Mutating an antibody Fv against a Bacillus DUF1653 protein

A tryptophan on one of the target's strands marks this site, with hydrophobic neighbours on one side and charged ones farther out. The target is a DUF1653 domain-containing protein from Bacillus, and the binder is an antibody Fv. All structures and binding changes here are computed, and none is confirmed by measurement.

Target: MRVKDLILNQFTKGKKYEITHYDEDNGFTKYKGAVEAIDSTSIFVIVYECDGEKDEGSTWIHWREIDAIEEIE

Starting Fv: VH: EVQLVESGGGLVQPGRSLRLSCTASGFTFSDYYMSWVRQAPGKGLEWVAEIENKKYDYHTEYAESVKGRFTISRDDSKSIVYLQMNSLRTEDTALYYCTRVNYYKDKKRPNTYYYLDVWGKGTTVTVSS VL: DIQMTQSPSSVSASVGDRVTITCRASQSVYNHLNWYQQKPGKAPKLLIYAASSLQSGVPSRFSGSGSGTDFTLTISSLQPEDFASYFCQQQFLWPYTFGGGTKVEME

Predicted complex (target, then binder):
Amino acid sequence: MRVKDLILNQFTKGKKYEITHYDEDNGFTKYKGAVEAIDSTSIFVIVYECDGEKDEGSTWIHWREIDAIEEIE
Amino acid sequence: EVQLVESGGGLVQPGRSLRLSCTASGFTFSDYYMSWVRQAPGKGLEWVAEIENKKYDYHTEYAESVKGRFTISRDDSKSIVYLQMNSLRTEDTALYYCTRVNYYKDKKRPNTYYYLDVWGKGTTVTVSS
Amino acid sequence: DIQMTQSPSSVSASVGDRVTITCRASQSVYNHLNWYQQKPGKAPKLLIYAASSLQSGVPSRFSGSGSGTDFTLTISSLQPEDFASYFCQQQFLWPYTFGGGTKVEME
């Protein structure tokens, strides 16, 4: 099983997660958001919190940039 | 000056192969995704293929109309992106553009947006009996 | 695939006119929508990205609006150099489909 598949399979469309994202330019960022799409390499997240602060936005996050995942119940 | 120069187009019979090349200059090629877009004579634009950079494992995606026949690849040491076109059909007749994929990402916002900010002049592929 | 329906297919207009071009996606692309201009015999040129963000060097008479499925490109006062074809493109999900184009031509 490819590591990409292990990571991407943790997500279910419509569910909320806390995702620790690593980006070479910006370092670690912790998002809370709902996953609204999943493609072959990435997840699309509608974000409502960024690093503990209320936020608003959306982004594609590549599986290689996902450092940690926690489902929010 | 940022430039993309395509080459390798020509007249070929159906079922034959061609390889297009796109030489990039004026920017750090390895930092960007690259794409091919084509335009049939008198028609609109059709996205063909995209290749990500080394950071993202050179991941590739294709339009359904070319999947299995076309292969996009890149050589970062030469700053060249390729399109290998096999089993060519008459409907593949088009002007083929090489494009650079750029993005905007707010440092404090989780927004990332991709767009085709640099285009070559294109190279013509004609597939005809 | 996300289908992009662009209208009108052509419009006849005069210099100074306000021109509005629409683009509809078959499903939400959020604001991942770009607009390109193409003059005859030339490569396309990026005008707008992220639905409403103007690319550097593009005149302010061009504007984009919309989100989700419905998008609009507006030229507030048409100039002679604006007679061209215009294409929308979604860049949300592969394949990154283009609209069919709108030709803006002199009346």

Numbering runs sequentially along each chain. At the start, light-chain Phe92 and Leu93 lie against that tryptophan, target Trp60. Heavy-chain CDR-H3 follows the target strand around Ser58 and Thr59, while CDR-H2 meets target Asp23, Arg64 and Glu65.

The mutant with heavy-chain Arg109Val and Asn111Thr and light-chain Phe92Tyr is predicted to bind less avidly than the starting design. Valine rests against target Asp55 but cannot keep the salt bridge to it, and the tyrosine holds target Phe44 while losing the packing on Trp60. Either loss could matter.

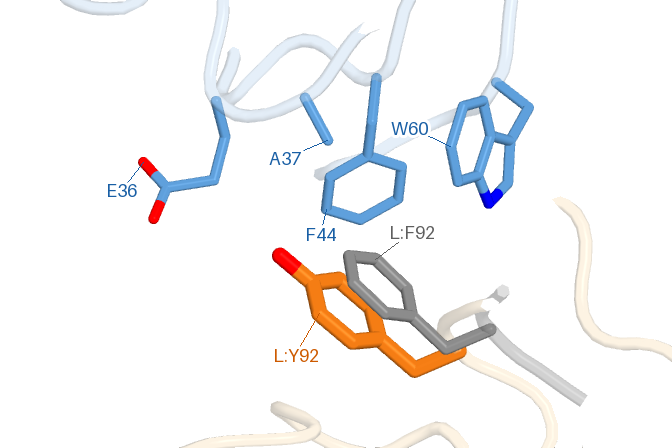
Light-chain Phe92Tyr, old side chain gray and new orange, with target Glu36, Phe44 and Trp60 in blue. Here and below, any dashes link polar atoms that lie close in one sampled model; the text goes by what most predictions agree on, which may be fewer bonds.

Given heavy-chain Tyr56His, Arg109Lys and Thr112Asp, the Fv is expected to bind better, and this becomes the running best. Histidine keeps the contact with target His62 and the hydrogen bond to Glu65, and lysine preserves the bridge to target Asp55. Aspartate exchanges threonine's hydrogen bond to target Thr59 for packing there and a bond to the Trp60 backbone. That may fasten CDR-H3 better, though no mutation is isolated.

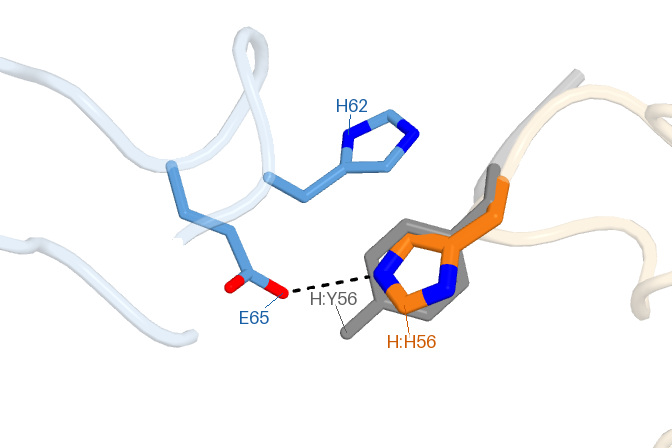
Heavy-chain Tyr56His with target His62 and Glu65.

The next mutant carries heavy-chain Pro110Asn and Asp112Leu and light-chain Tyr30Ala. What follows is a large predicted impairment. The proline's packing on target Tyr31, Val47 and Gly57 goes, leucine drops the bond to target Trp60, and alanine is too short for target Phe44 and Ile46. The pose shifts, plausibly because so much nonpolar contact disappears.

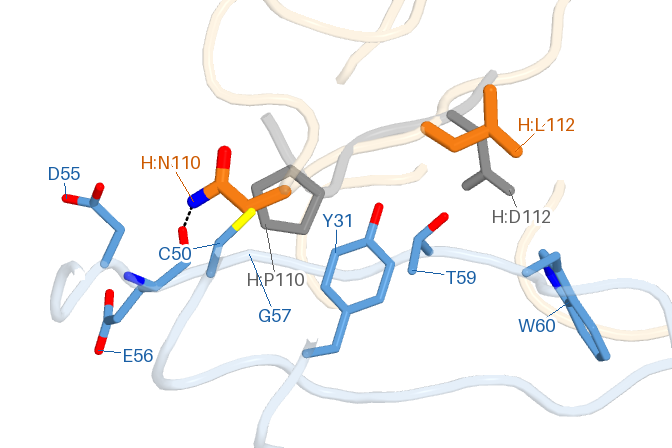
Heavy-chain Pro110Asn and Asp112Leu with target Tyr31, Cys50, Glu56, Thr59 and Trp60.

Heavy-chain Glu52Met with Lys107Pro is predicted to stabilize the complex, and both are carried forward. Heavy-chain residue 52 only grazes the target, at His62 before and Thr41 after, and the proline gives up lysine's faint contact with target Asn26. Heavy-chain Pro110 gains packing on target Glu56. Proline may stiffen CDR-H3, but the contacts explain little of the gain.

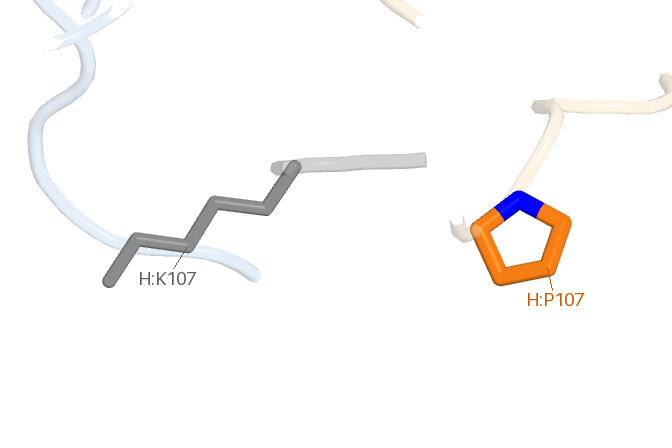
Heavy-chain Lys107Pro, with the old binder laid onto the new pose.

Under heavy-chain Lys109His and Asp112Lys, computed affinity moves downward. The salt bridge to target Asp55 becomes a hydrogen bond. The new lysine merely brushes target Ser58 and Thr59, where aspartate bonds to Thr59 and the Trp60 backbone in the running best. This strand seems to prefer a short hydrogen-bond acceptor.

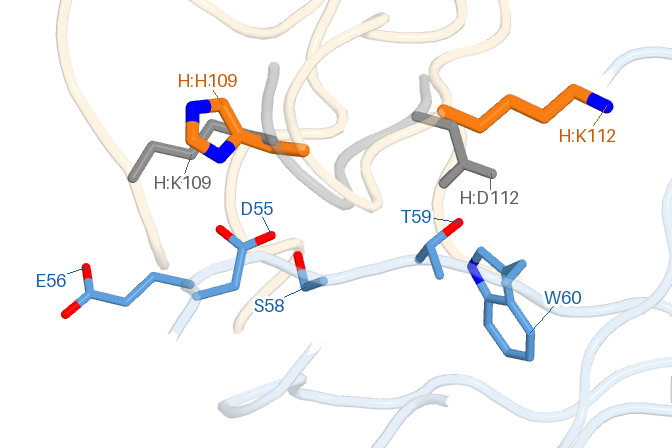
Heavy-chain Asp112Lys and Lys109His with target Asp55, Ser58, Thr59 and Trp60.

For heavy-chain Lys55His with light-chain Trp94His, predicted affinity declines sharply. The lysine bridges target Asp23 and Glu65, whereas the shorter, mostly neutral histidine offers only a backbone hydrogen bond to target Arg64. The smaller light-chain ring also nearly loses target Asp39, so the cost may be shared.

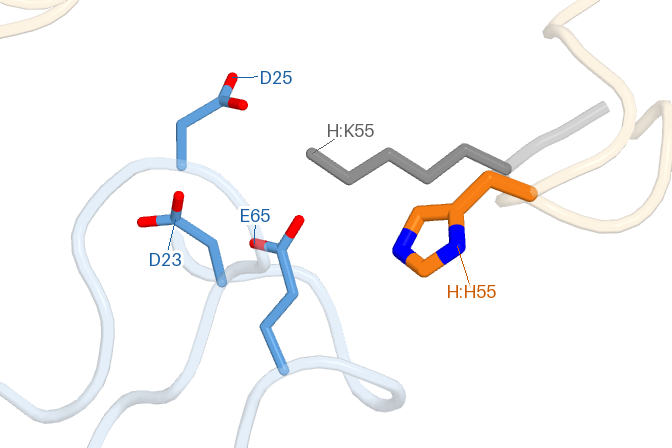
Heavy-chain Lys55His with target Asp23, Asp25 and Glu65.

The mutant with heavy-chain Val101Asp and Asp106Glu and light-chain His32Lys is predicted to bind more avidly than the running best, and replaces it. Neither heavy-chain position holds the target before or after, and the light-chain one stays at the fringe of target Phe44 and Ser58. However, heavy-chain Lys105 now lies against target His21 and hydrogen-bonds to Tyr31 and Thr59. The benefit looks indirect, perhaps through a resettling of CDR-H3.

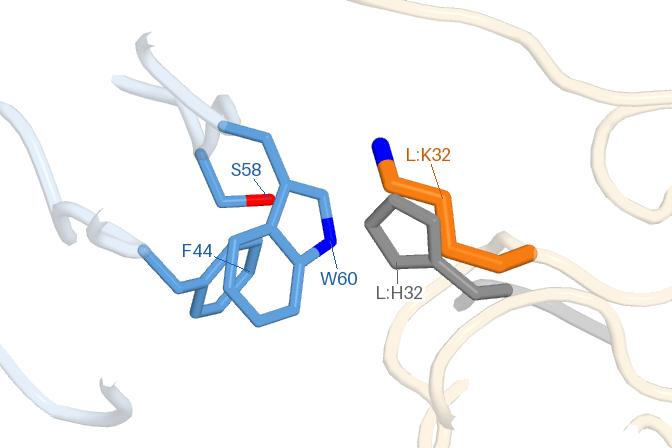
Light-chain His32Lys with target Phe44, Ser58 and Trp60.

Given heavy-chain Met52Arg and Lys109Phe, the Fv is expected to bind about as well, so the running best stays. Arginine, like methionine, only skims target Thr41. Phenylalanine loses the bridge to target Asp55 but keeps the backbone hydrogen bond to target Tyr31. That bridge appears dispensable here, unless the arginine compensates.

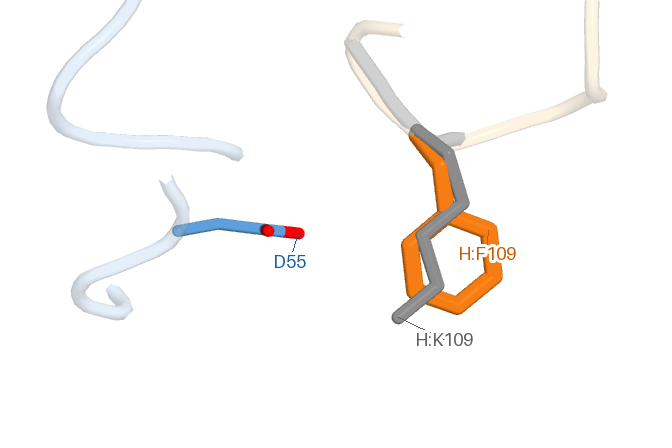
Heavy-chain Lys109Phe with target Asp55.

Heavy-chain His56Thr, Asp57Phe and Lys109Phe come next, and the predicted result is severe impairment. Threonine loses the hydrogen bond to target Glu65, and heavy-chain Phe57 lies against target Trp63 and Arg64 without pairing with the arginine's charge. Since Lys109Phe is tolerated in the previous mutant, suspicion falls on these CDR-H2 mutations.

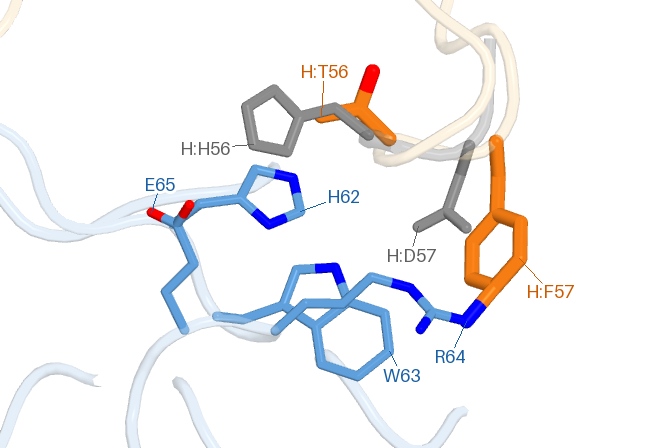
Heavy-chain Asp57Phe and His56Thr with target His62, Trp63, Arg64 and Glu65.

Heavy-chain Asp57Leu and Asp112Ser with light-chain Phe92Met destabilize the modelled complex. Serine reproduces aspartate's bonds to target Thr59 and Trp60, and methionine still covers target Phe44 and Trp60. Leucine forfeits the salt bridge to target Arg64, the likeliest cause, although heavy-chain Lys105 and Lys108 also lose contacts.

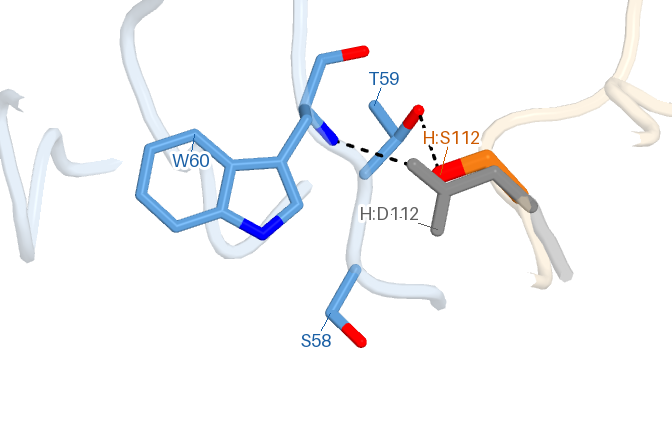
Heavy-chain Asp112Ser with target Ser58, Thr59 and Trp60.

Under heavy-chain His56Gln and Pro110Gly and light-chain Phe92Leu, predicted affinity moves far downward. Glutamine bonds to target His62 instead of Glu65, while leucine retains target Phe44 and Trp60. Glycine keeps the backbone pairing with target Ser58 but has no ring to set against Val47, Cys50, Asp55 and Gly57. Lost packing and a floppier loop probably contribute.

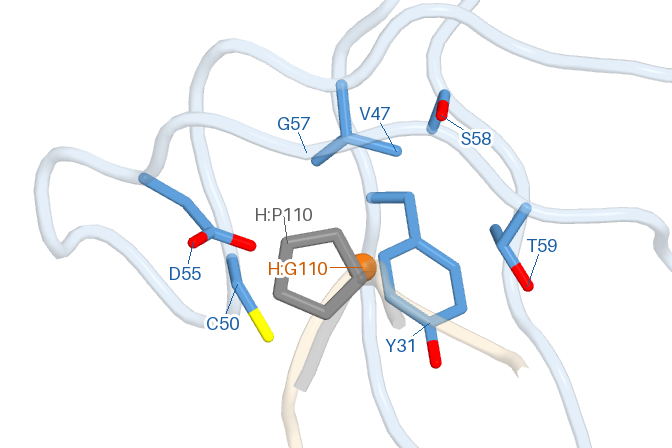
Heavy-chain Pro110Gly with target Val47, Cys50, Asp55, Gly57 and Ser58.

For heavy-chain His56Tyr and Asp112Tyr with light-chain Trp94Tyr, computed affinity declines steeply. Heavy-chain Tyr56 recovers its original contacts with target His62 and Glu65. Bulky heavy-chain Tyr112 engages target Trp60 but loses the hydrogen bond to Thr59, and heavy-chain Tyr114 comes off Trp60, perhaps through crowding. The light-chain tyrosine hardly reaches target Asp39.

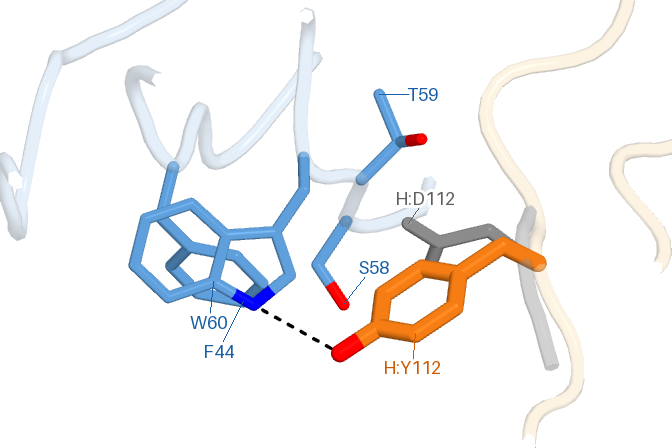
Heavy-chain Asp112Tyr with target Phe44, Ser58, Thr59 and Trp60.

The mutant with heavy-chain His56Tyr and Asp112Lys and light-chain Trp94Tyr is predicted to bind far less avidly than the running best. The lysine leaves target Thr59 and Trp60 to pair with Glu65, which loses its bridge to heavy-chain Lys55. The tyrosines behave as before. This mutant and the previous one both remove the same aspartate and tryptophan, so their costs cannot be separated.

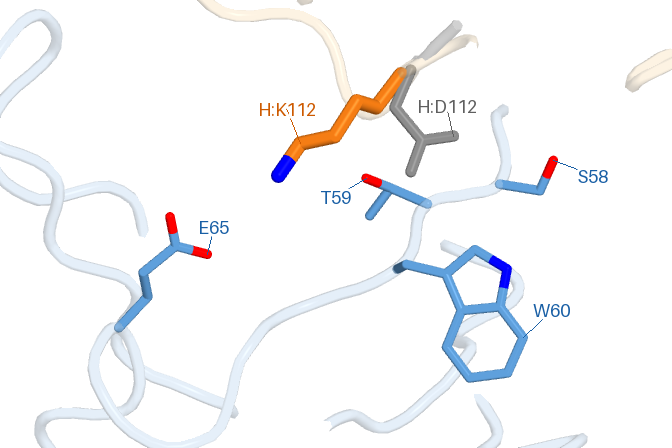
Heavy-chain Asp112Lys with target Ser58, Thr59, Trp60 and Glu65.

Given heavy-chain Pro110Tyr and Asp112Ile and light-chain Phe92Ile, the Fv is expected to bind much worse, and in a different pose. The tyrosine, perhaps too large for the proline's niche, lands by target His21, Asn26 and Tyr31. Heavy-chain Ile112 bonds only through its backbone to target Ser58, and light-chain Ile92 leaves target Phe44 and Trp60 for Ile46.

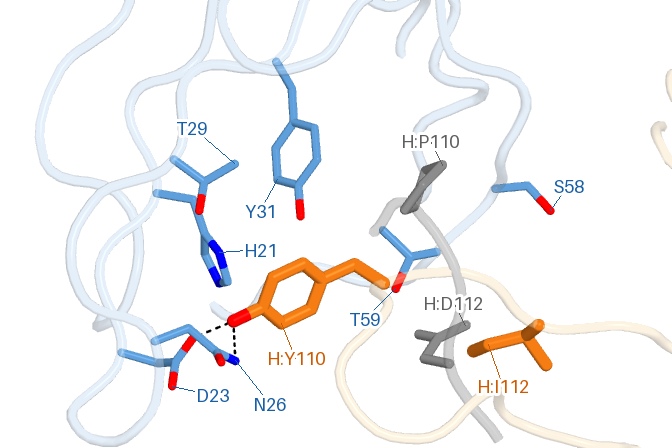
Heavy-chain Pro110Tyr and Asp112Ile with target His21, Asp23, Asn26, Tyr31, Ser58 and Thr59.

The Fv is changed by heavy-chain Tyr103Arg and Tyr114Phe and light-chain Tyr30Arg. Predicted binding is greatly impaired, and the pose is too uncertain to read new contacts. Beforehand, heavy-chain Tyr103 has no stable contact, heavy-chain Tyr114 rests on target Trp60, and light-chain Tyr30 covers target Phe44 and Ile46. A charge may suit that hydrophobic patch poorly, but this is conjecture.

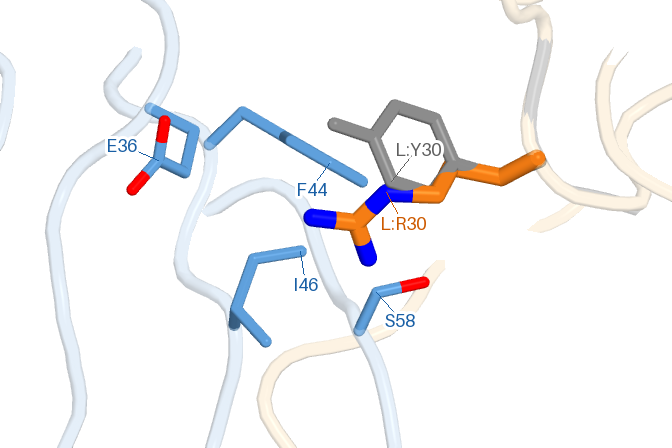
Light-chain Tyr30Arg, laid onto the earlier design's pose, with target Glu36, Phe44, Ile46 and Ser58.

The best design overall carries heavy-chain Glu52Met, Tyr56His, Val101Asp, Asp106Glu, Lys107Pro, Arg109Lys and Thr112Asp, with light-chain His32Lys. It is predicted to bind far better than the start, through a confidently modelled interface.

Final Fv: VH: EVQLVESGGGLVQPGRSLRLSCTASGFTFSDYYMSWVRQAPGKGLEWVAEIMNKKHDYHTEYAESVKGRFTISRDDSKSIVYLQMNSLRTEDTALYYCTRDNYYKEPKKPNDYYYLDVWGKGTTVTVSS VL: DIQMTQSPSSVSASVGDRVTITCRASQSVYNKLNWYQQKPGKAPKLLIYAASSLQSGVPSRFSGSGSGTDFTLTISSLQPEDFASYFCQQQFLWPYTFGGGTKVEME

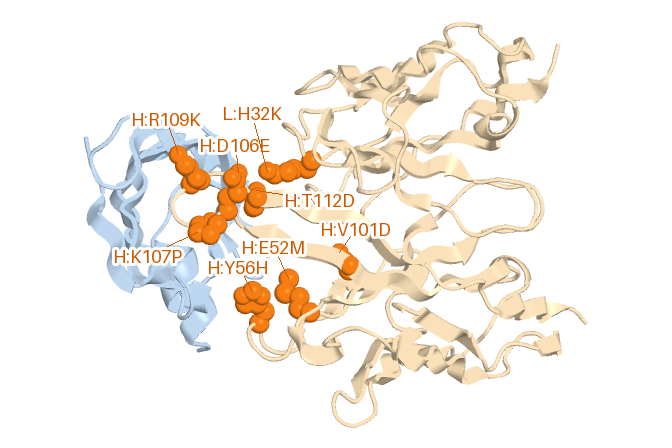
The final complex, target pale blue and binder pale orange, with side chains that differ from the start as orange spheres.

Because the mutations come in groups, each positional preference is an inference. In CDR-H2, the predictions favor complementary polar groups: heavy-chain Lys55 for target Asp23 and Glu65, heavy-chain Asp57 for target Arg64, and a ring at heavy-chain 56 that hydrogen-bonds to target Glu65. In CDR-H3, they favor heavy-chain Pro110 against target Val47 and Gly57, a short acceptor at heavy-chain 112 for target Thr59 and Trp60, and a loop that brings heavy-chain Lys105 to target Tyr31. The charge at heavy-chain 109 seems to matter less.

They also favor keeping the aromatic light-chain Tyr30 and Phe92 over target Phe44, Ile46 and Trp60, and light-chain Trp94 against target Asp39. They argue against trading the CDR-H2 salt bridges for packing, replacing heavy-chain Pro110, or putting bulk or positive charge at heavy-chain 112. The predicted gains come with modest changes at contacts and with mutations at the interface's margins.